Biochemist: The target is a LysR family transcriptional regulator from Alphaproteobacteria.

Target sequence: MEMFQVRYVLAAAKMLNFTKAATDCNVSQPALTKAVKTLEGELGAPLFHREGKRVLLSEFGRSILPHLQQIMQEAMQPGRHPFARA

Starting minibinder: MSEEIKELEEEIDNFSKAYGRSSREIKKEHPDDPKLLERMSTLLILFRADFIAQIREKIKELEEEEKQ

A model of the two together, with the target as the first chain:
């Protein structure tokens, strides 16, 4: 089992834009897209759908990703930024 | 040992508590869907591993800086 870049998925869920998420994570857009697709393959279900040029959360994405975002928010010290951001 | 390392260790502890709570809530929300729960559990496990690995890497970097 390879370590997945879950922080990339959380950035994509926040921004709903893979290019902006890649910039936020300091990686190329192809690298971010590949990491997301690898994770979706491991899960056996998509986390995102594309509708034309728009990125949307899948039903599975909507059911789980807000919980992950909340765990991150609760883990951080008050006033401290997430370590995944510059 | 720097205060930054202590804060990072506290984040691991806070993460573990929030992770446990959210995991129990997820199971209560979807008690009769074993495939969904398996997918959610897989993502939760990968999420925890990624978070902890990143914080431990940062702690290691700070410890090396203090040796210099």
């Amino acid at each position: 089992m390879e370590m997945f870049q879950v922080r990339y998925v959380l950035a994509a869920a926040k921004m709903l834009n893979f290019t902006k998420a890649a910039t936020d994570c300091n990686v190329s857009q192809p690298a971010l897209t590949k990491a997301v697709k690898t994770l979706e393959g491991e899960l056996g279900a998509p986390l995102f759908h594309r509708e034309g040029k728009r990125v949307l959360l899948s039903e599975f994405g909507r059911s789980i990703l807000p919980h992950l975002q909340q765990i991150m928010q609760e883990a951080m010290q008050p006033g401290r930024h997430p370590f995944a951001r510059a | 040992m720097s205060e930054e390392i202590k804060e990072l260790e506290e984040e691991i502890d806070n993460f573990s508590k929030a992770y446990g709570r959210s995991s129990r809530e997820i199971k209560k929300e979807h008690p009769d869907d074993p495939k969904l729960l398996e997918r959610m559990s897989t993502l939760l496990i990968l999420f925890r591993a990624d978070f902890i690995a990143q914080i431990r890497e940062k702690i290691k970097e700070l410890e090396e800086e203090e040796k210099q």

Structural biologist: All structures and outcomes here come from comparing predicted interfaces, not from measurement.

Biochemist: What happens if the binder's glutamate 11 goes to methionine and leucine 46 to aspartate?

Structural biologist: Glu11, in the first helix, forms a salt bridge with target Arg80; Leu46, in the second, lies against target Met1 and Phe4. The variant is predicted to bind far worse. The binder shifts, Met11 meets target Phe83, and Asp46 only grazes Met1. A charge probably suits that greasy patch poorly, though neither mutation is isolated.

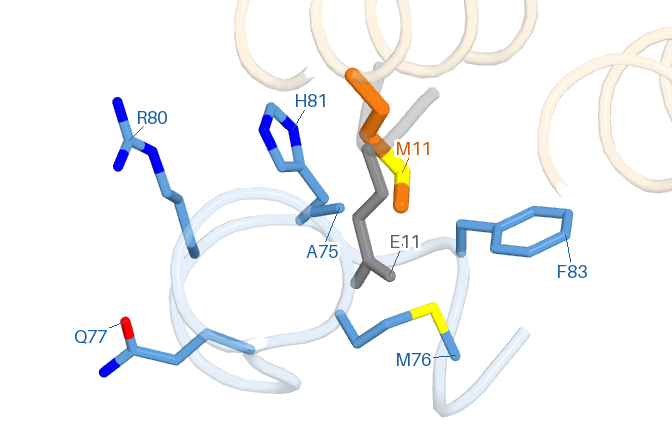
Glutamate 11 to methionine near target Arg80 and Phe83, with the old side chain gray, the new orange and target residues blue. The close-ups each come from a single predicted structure, whose polar contacts are dashed; only those that persist from model to model count as bonds in the text.

Biochemist: And glutamate 10 to tyrosine with phenylalanine 15 to leucine?

Structural biologist: In the first helix, Glu10 brushes target Gln77, while Phe15 covers target Ile71 and Ala75. The modelled interface deteriorates sharply. The binder moves, Tyr10 finds no lasting partner, and Leu15 keeps only Ala75, perhaps being too small to span both.

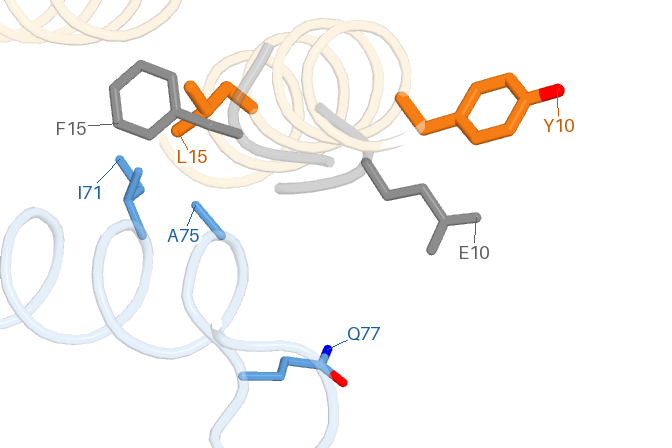
Glutamate 10 to tyrosine and phenylalanine 15 to leucine, with target Ile71, Ala75 and Gln77.

Biochemist: What about tyrosine 19 to leucine and isoleucine 26 to methionine?

Structural biologist: Further along that helix, Tyr19 skims target Ile71, and Ile26 rests on target Ile64 and His67. This pair is predicted to diminish binding. Leu19 settles against Ile71, but Met26 loses Ile64 and the binder shifts, possibly unsettling contacts elsewhere.

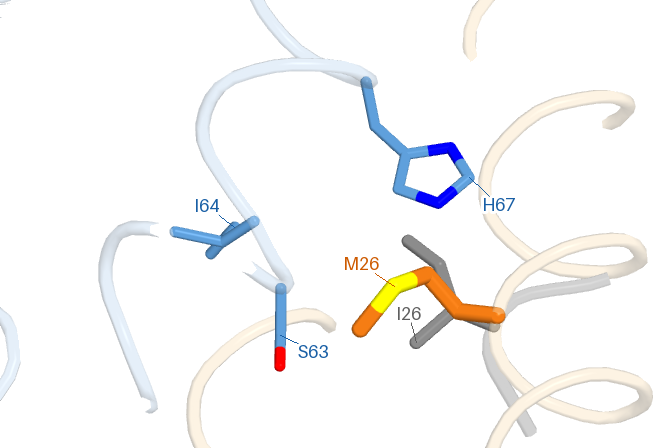
Isoleucine 26 to methionine, with target Ile64 and His67.

Biochemist: Suppose glutamate 11 to methionine comes with phenylalanine 51 to histidine?

Structural biologist: Glu11 pairs with target Arg80, and Phe51, in the second helix, contacts target Met72 and Phe83. Predicted binding is essentially unchanged. Met11 reaches target Pro82, while His51 touches target Val6 and Met72. New nonpolar contacts may offset the lost ones.

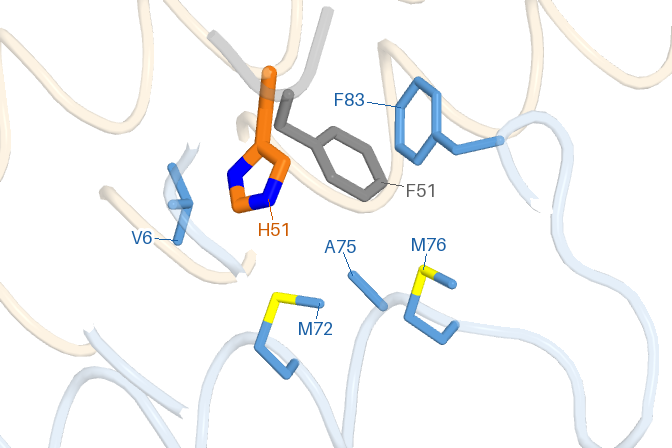
Phenylalanine 51 to histidine, with target Val6, Met72 and Phe83.

Biochemist: And phenylalanine 47 to leucine with phenylalanine 51 to histidine?

Structural biologist: Phe47 sits one turn from Phe51, among target Val6, Leu68, Ile71 and Met72; Phe51 touches Met72 and Phe83. The variant is predicted to bind much more weakly. The binder cannot be placed reliably, so contacts offer no explanation. Replacing both phenyl rings together may remove too much hydrophobic surface.

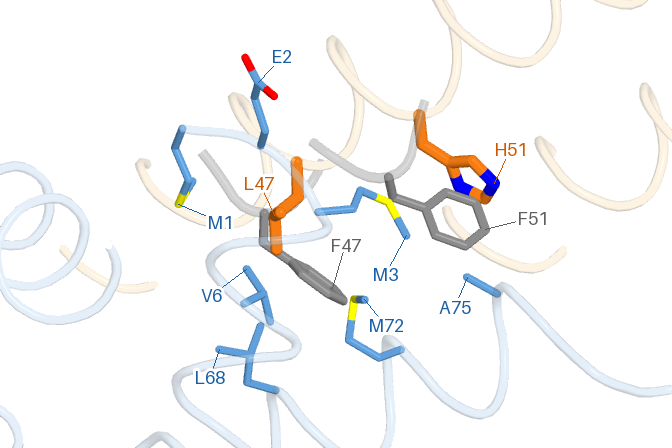
Phenylalanine 47 to leucine and phenylalanine 51 to histidine, with target Val6, Leu68 and Met72.

Biochemist: How about serine 41 to glutamate and leucine 43 to valine?

Structural biologist: Both are in the second helix. Ser41 has no stable partner, while the binder's Leu43 nestles among target Leu39, Leu43, Ile64 and Leu68. The modelled interface improves, making this the best design so far. Val43 trades target Leu39 for Phe60, and binder Ser22 gains a hydrogen bond to target His67. Glu41 stays unengaged, so the smaller valine may let the helices seat better, but the mutations are not separated.

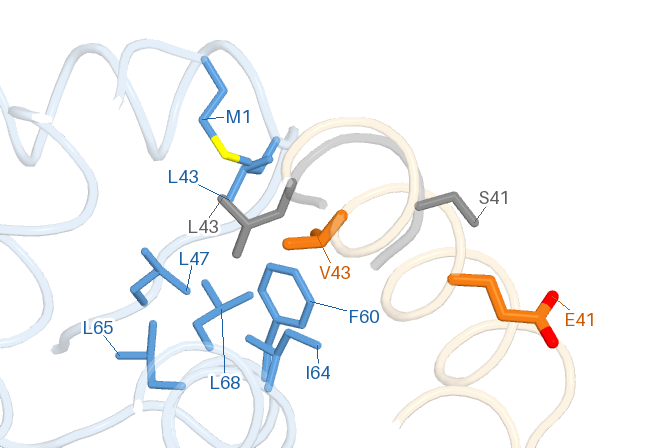
Serine 41 to glutamate and leucine 43 to valine, with target Leu43, Phe60, Ile64 and Leu68.

Biochemist: Keeping those, what of glutamate 11 to leucine and methionine 40 to phenylalanine?

Structural biologist: Glu11 now runs along target Ala75, Met76 and Gln77 and pairs with Arg80. Met40, in the second helix, lies across target Phe60, Ser63 and Ile64. The variant is predicted to bind far worse. Leu11 hardly reaches the target, and Phe40 leaves Phe60 for His67 and Leu68, keeping Ile64. The rigid ring may fit less well than flexible methionine.

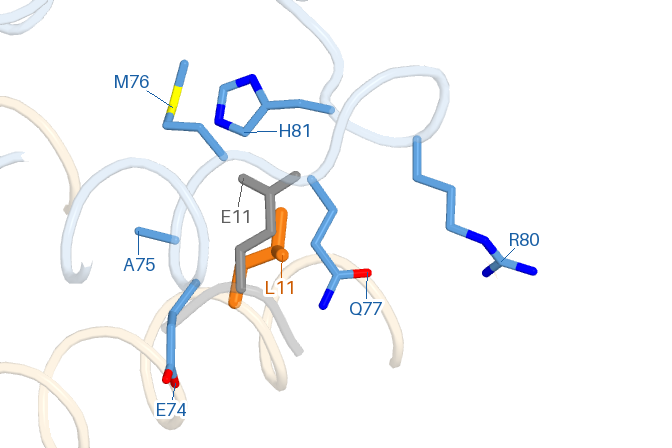
Glutamate 11 to leucine, with target Ala75, Met76, Gln77 and Arg80.

Biochemist: And glutamate 7 to lysine with phenylalanine 51 to proline?

Structural biologist: Glu7, early in the first helix, grazes target Gln77; Phe51 now contacts target Met3, Met76 and Phe83. The modelled interface deteriorates greatly. Lys7 sits by the like-charged target Arg80, and Pro51 loses steady contact. Proline probably also strains the helix.

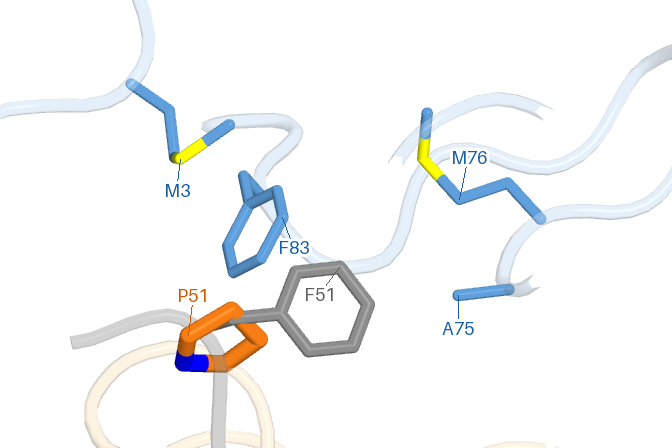
Phenylalanine 51 to proline, with target Met3, Met76 and Phe83.

Biochemist: What do leucine 36 to valine and valine 43 to phenylalanine do?

Structural biologist: Leu36, early in the second helix, leans on target Phe60; Val43 touches target Leu43, Phe60, Ile64 and Leu68. Predicted binding stays about level, so Leu36 and Val43 remain. Val36 keeps Phe60 and adds target Glu59, while Phe43 extends to target Met1, Leu39 and Leu47. The pocket apparently accepts a ring, but more contacts need not mean a better fit.

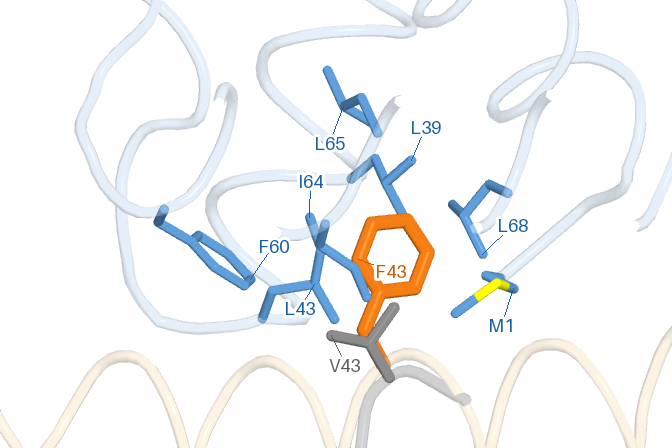
Valine 43 to phenylalanine, with target Leu39, Leu43, Phe60 and Leu68.

Biochemist: And methionine 40 to serine with phenylalanine 51 to valine?

Structural biologist: Met40 covers target Phe60, Ser63 and Ile64, and Phe51 meets target Met3, Met76 and Phe83. These mutations are predicted to diminish binding severely. Ser40 hydrogen-bonds to Ser63, and Val51 only skims the methionines. That bond seemingly cannot repay the lost hydrophobic packing.

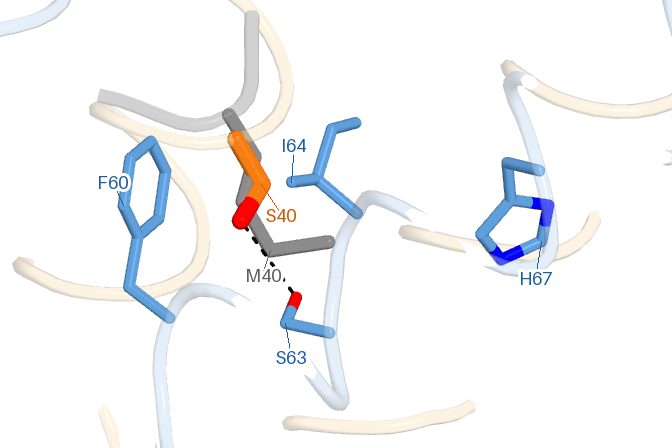
Methionine 40 to serine, with target Phe60, Ser63 and Ile64.

Biochemist: What about phenylalanine 15 to leucine with serine 22 to arginine?

Structural biologist: Phe15 spans target Ile71 and Ala75; Ser22, in the same helix, touches Ile71 and hydrogen-bonds to target His67. The variant is predicted to bind much more weakly. Arg22 keeps those contacts and adds a salt bridge to target Glu74, but Leu15 again loses Ile71. That repeat suggests the ring matters.

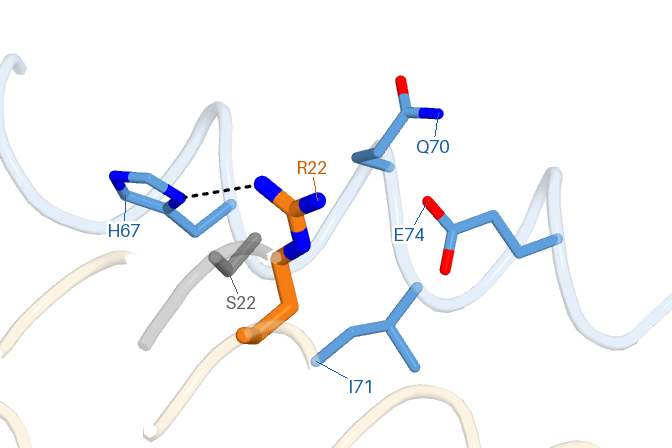
Serine 22 to arginine, with target His67, Ile71 and Glu74.

Biochemist: And glutamate 11 to methionine with phenylalanine 47 to leucine?

Structural biologist: Glu11 has its salt bridge to target Arg80 and a hydrogen bond to the Gln77 backbone. Phe47 sits among target Met1, Met3, Val6, Leu68, Ile71 and Met72. The variant is predicted to bind more tightly and becomes the best design so far. Met11 lies against target Met76 and Pro82, and Leu47 keeps every partner but Leu68. Both mutations appeared in poor variants earlier, so context evidently matters; leucine may suffice while Phe51 remains.

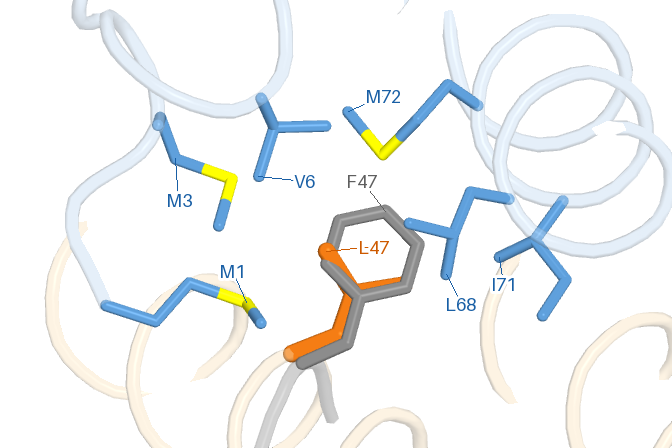
Phenylalanine 47 to leucine, with target Met3, Val6, Leu68, Ile71 and Met72.

Biochemist: From that design, what of histidine 30 to tyrosine and phenylalanine 51 to histidine?

Structural biologist: His30, in the loop between helices, brushes target Ser63. Phe51 now touches target Met3, Met72, Ala75 and Phe83. The modelled interface deteriorates markedly. Tyr30 hydrogen-bonds to Ser63, but His51 retains only Met3. Histidine was tolerated alongside Phe47, yet both variants pairing it with Leu47 fare badly, suggesting this patch needs a phenyl ring.

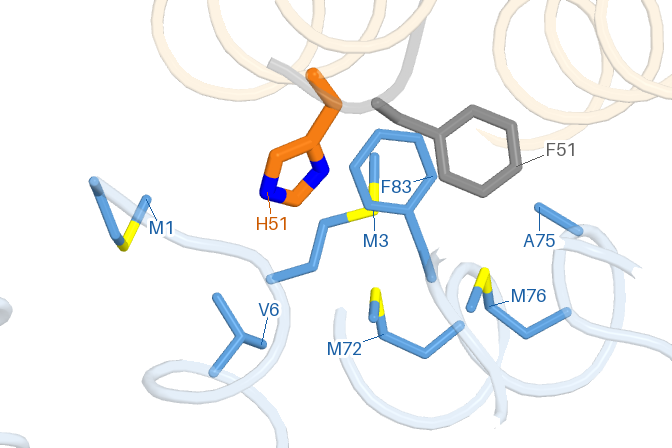
Phenylalanine 51 to histidine, with target Met3, Met72, Ala75 and Phe83.

Biochemist: And glutamate 7 to lysine with arginine 39 to alanine?

Structural biologist: Glu7 now forms the salt bridge with target Arg80, and Arg39, in the second helix, lies along target Ala45 and Phe60. The variant is predicted to bind far worse. Lys7 has no lasting partner, and Ala39 keeps only Phe60. The charge reversal, the shortened side chain or both could be responsible.

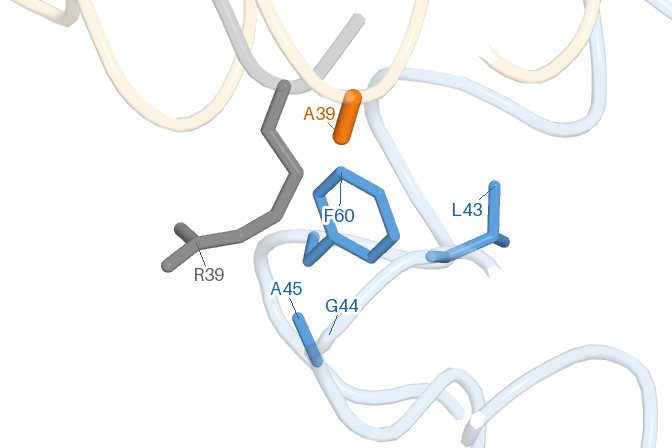
Arginine 39 to alanine, with target Ala45 and Phe60.

Biochemist: How about methionine 11 to valine and phenylalanine 51 to leucine?

Structural biologist: Met11 contacts target Met76 and Pro82; Phe51 contacts target Met3, Met72, Ala75 and Phe83. The pair is predicted to diminish binding greatly. Val11 exchanges Pro82 for Ala75, Leu51 holds only Met3, and binder Leu47 loses partners too. Hydrophobicity without reach seems insufficient.

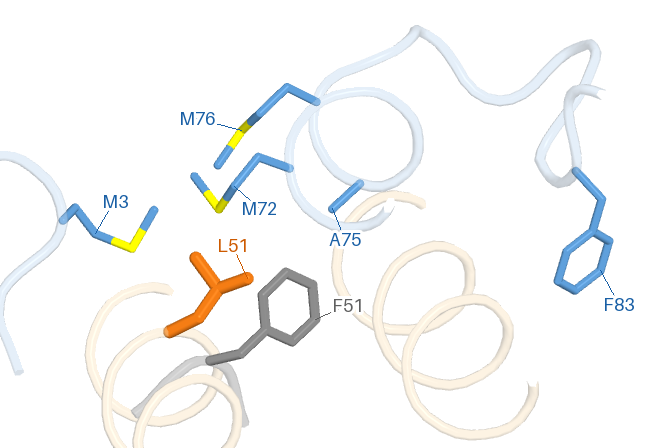
Phenylalanine 51 to leucine, with target Met3, Met72, Ala75 and Phe83.

Biochemist: And glutamate 25 to isoleucine with leucine 47 to glutamine?

Structural biologist: Glu25, in the first helix, rests against target His67, and Leu47 touches target Met1, Met3, Val6, Ile71 and Met72. The variant is predicted to bind worse. Ile25 keeps His67, but binder Ser22 loses it. Gln47 gains target Leu68 while giving up Met3, Val6 and Met72, probably because an amide suits this oily pocket poorly.

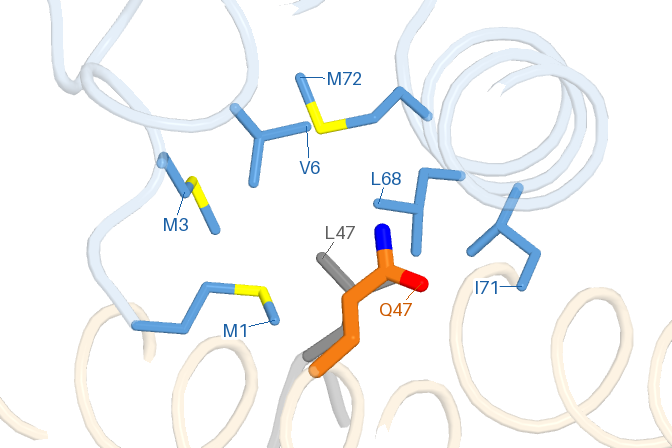
Leucine 47 to glutamine, with target Met3, Val6, Leu68 and Met72.

Biochemist: Which design comes out best overall?

Structural biologist: The one carrying Met11, Glu41, Val43 and Leu47, which is predicted to bind far better than the start.

Its sequence: MSEEIKELEEMIDNFSKAYGRSSREIKKEHPDDPKLLERMETVLILLRADFIAQIREKIKELEEEEKQ

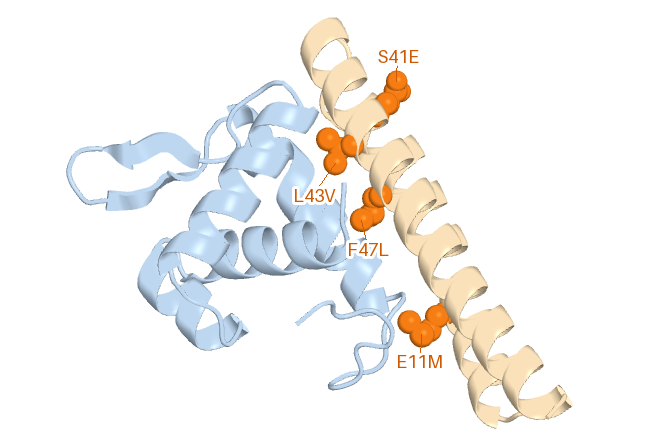
The final complex, with the target pale blue, the binder pale orange and the changed side chains as orange spheres.

Biochemist: What does this target want from a binder?

Structural biologist: The predictions favor a hydrophobic core, although paired mutations leave individual contributions uncertain. On the binder's second helix, they favor Met40 and a nonpolar residue at 43 against target Phe60 and Ile64, Leu46 by target Met1, leucine or phenylalanine at 47 near target Val6 and Met72, and Phe51 reaching target Phe83. On the first helix, they favor Phe15 across target Ile71 and Ala75, and the long Met11 against target Met76 and Pro82.

Around that core, the best model keeps salt bridges from binder Glu7 to target Arg80 and binder Arg21 to target Glu74, hydrogen bonds from binder Ser22 and Glu29 to target His67, and binder Arg39 along target Ala45 and Phe60. The predictions argue against lysine at 7, polar residues at 40, 46 or 47, proline in the second helix, and shrinking Phe15 or Phe51, even when an accompanying mutation adds a hydrogen bond or salt bridge.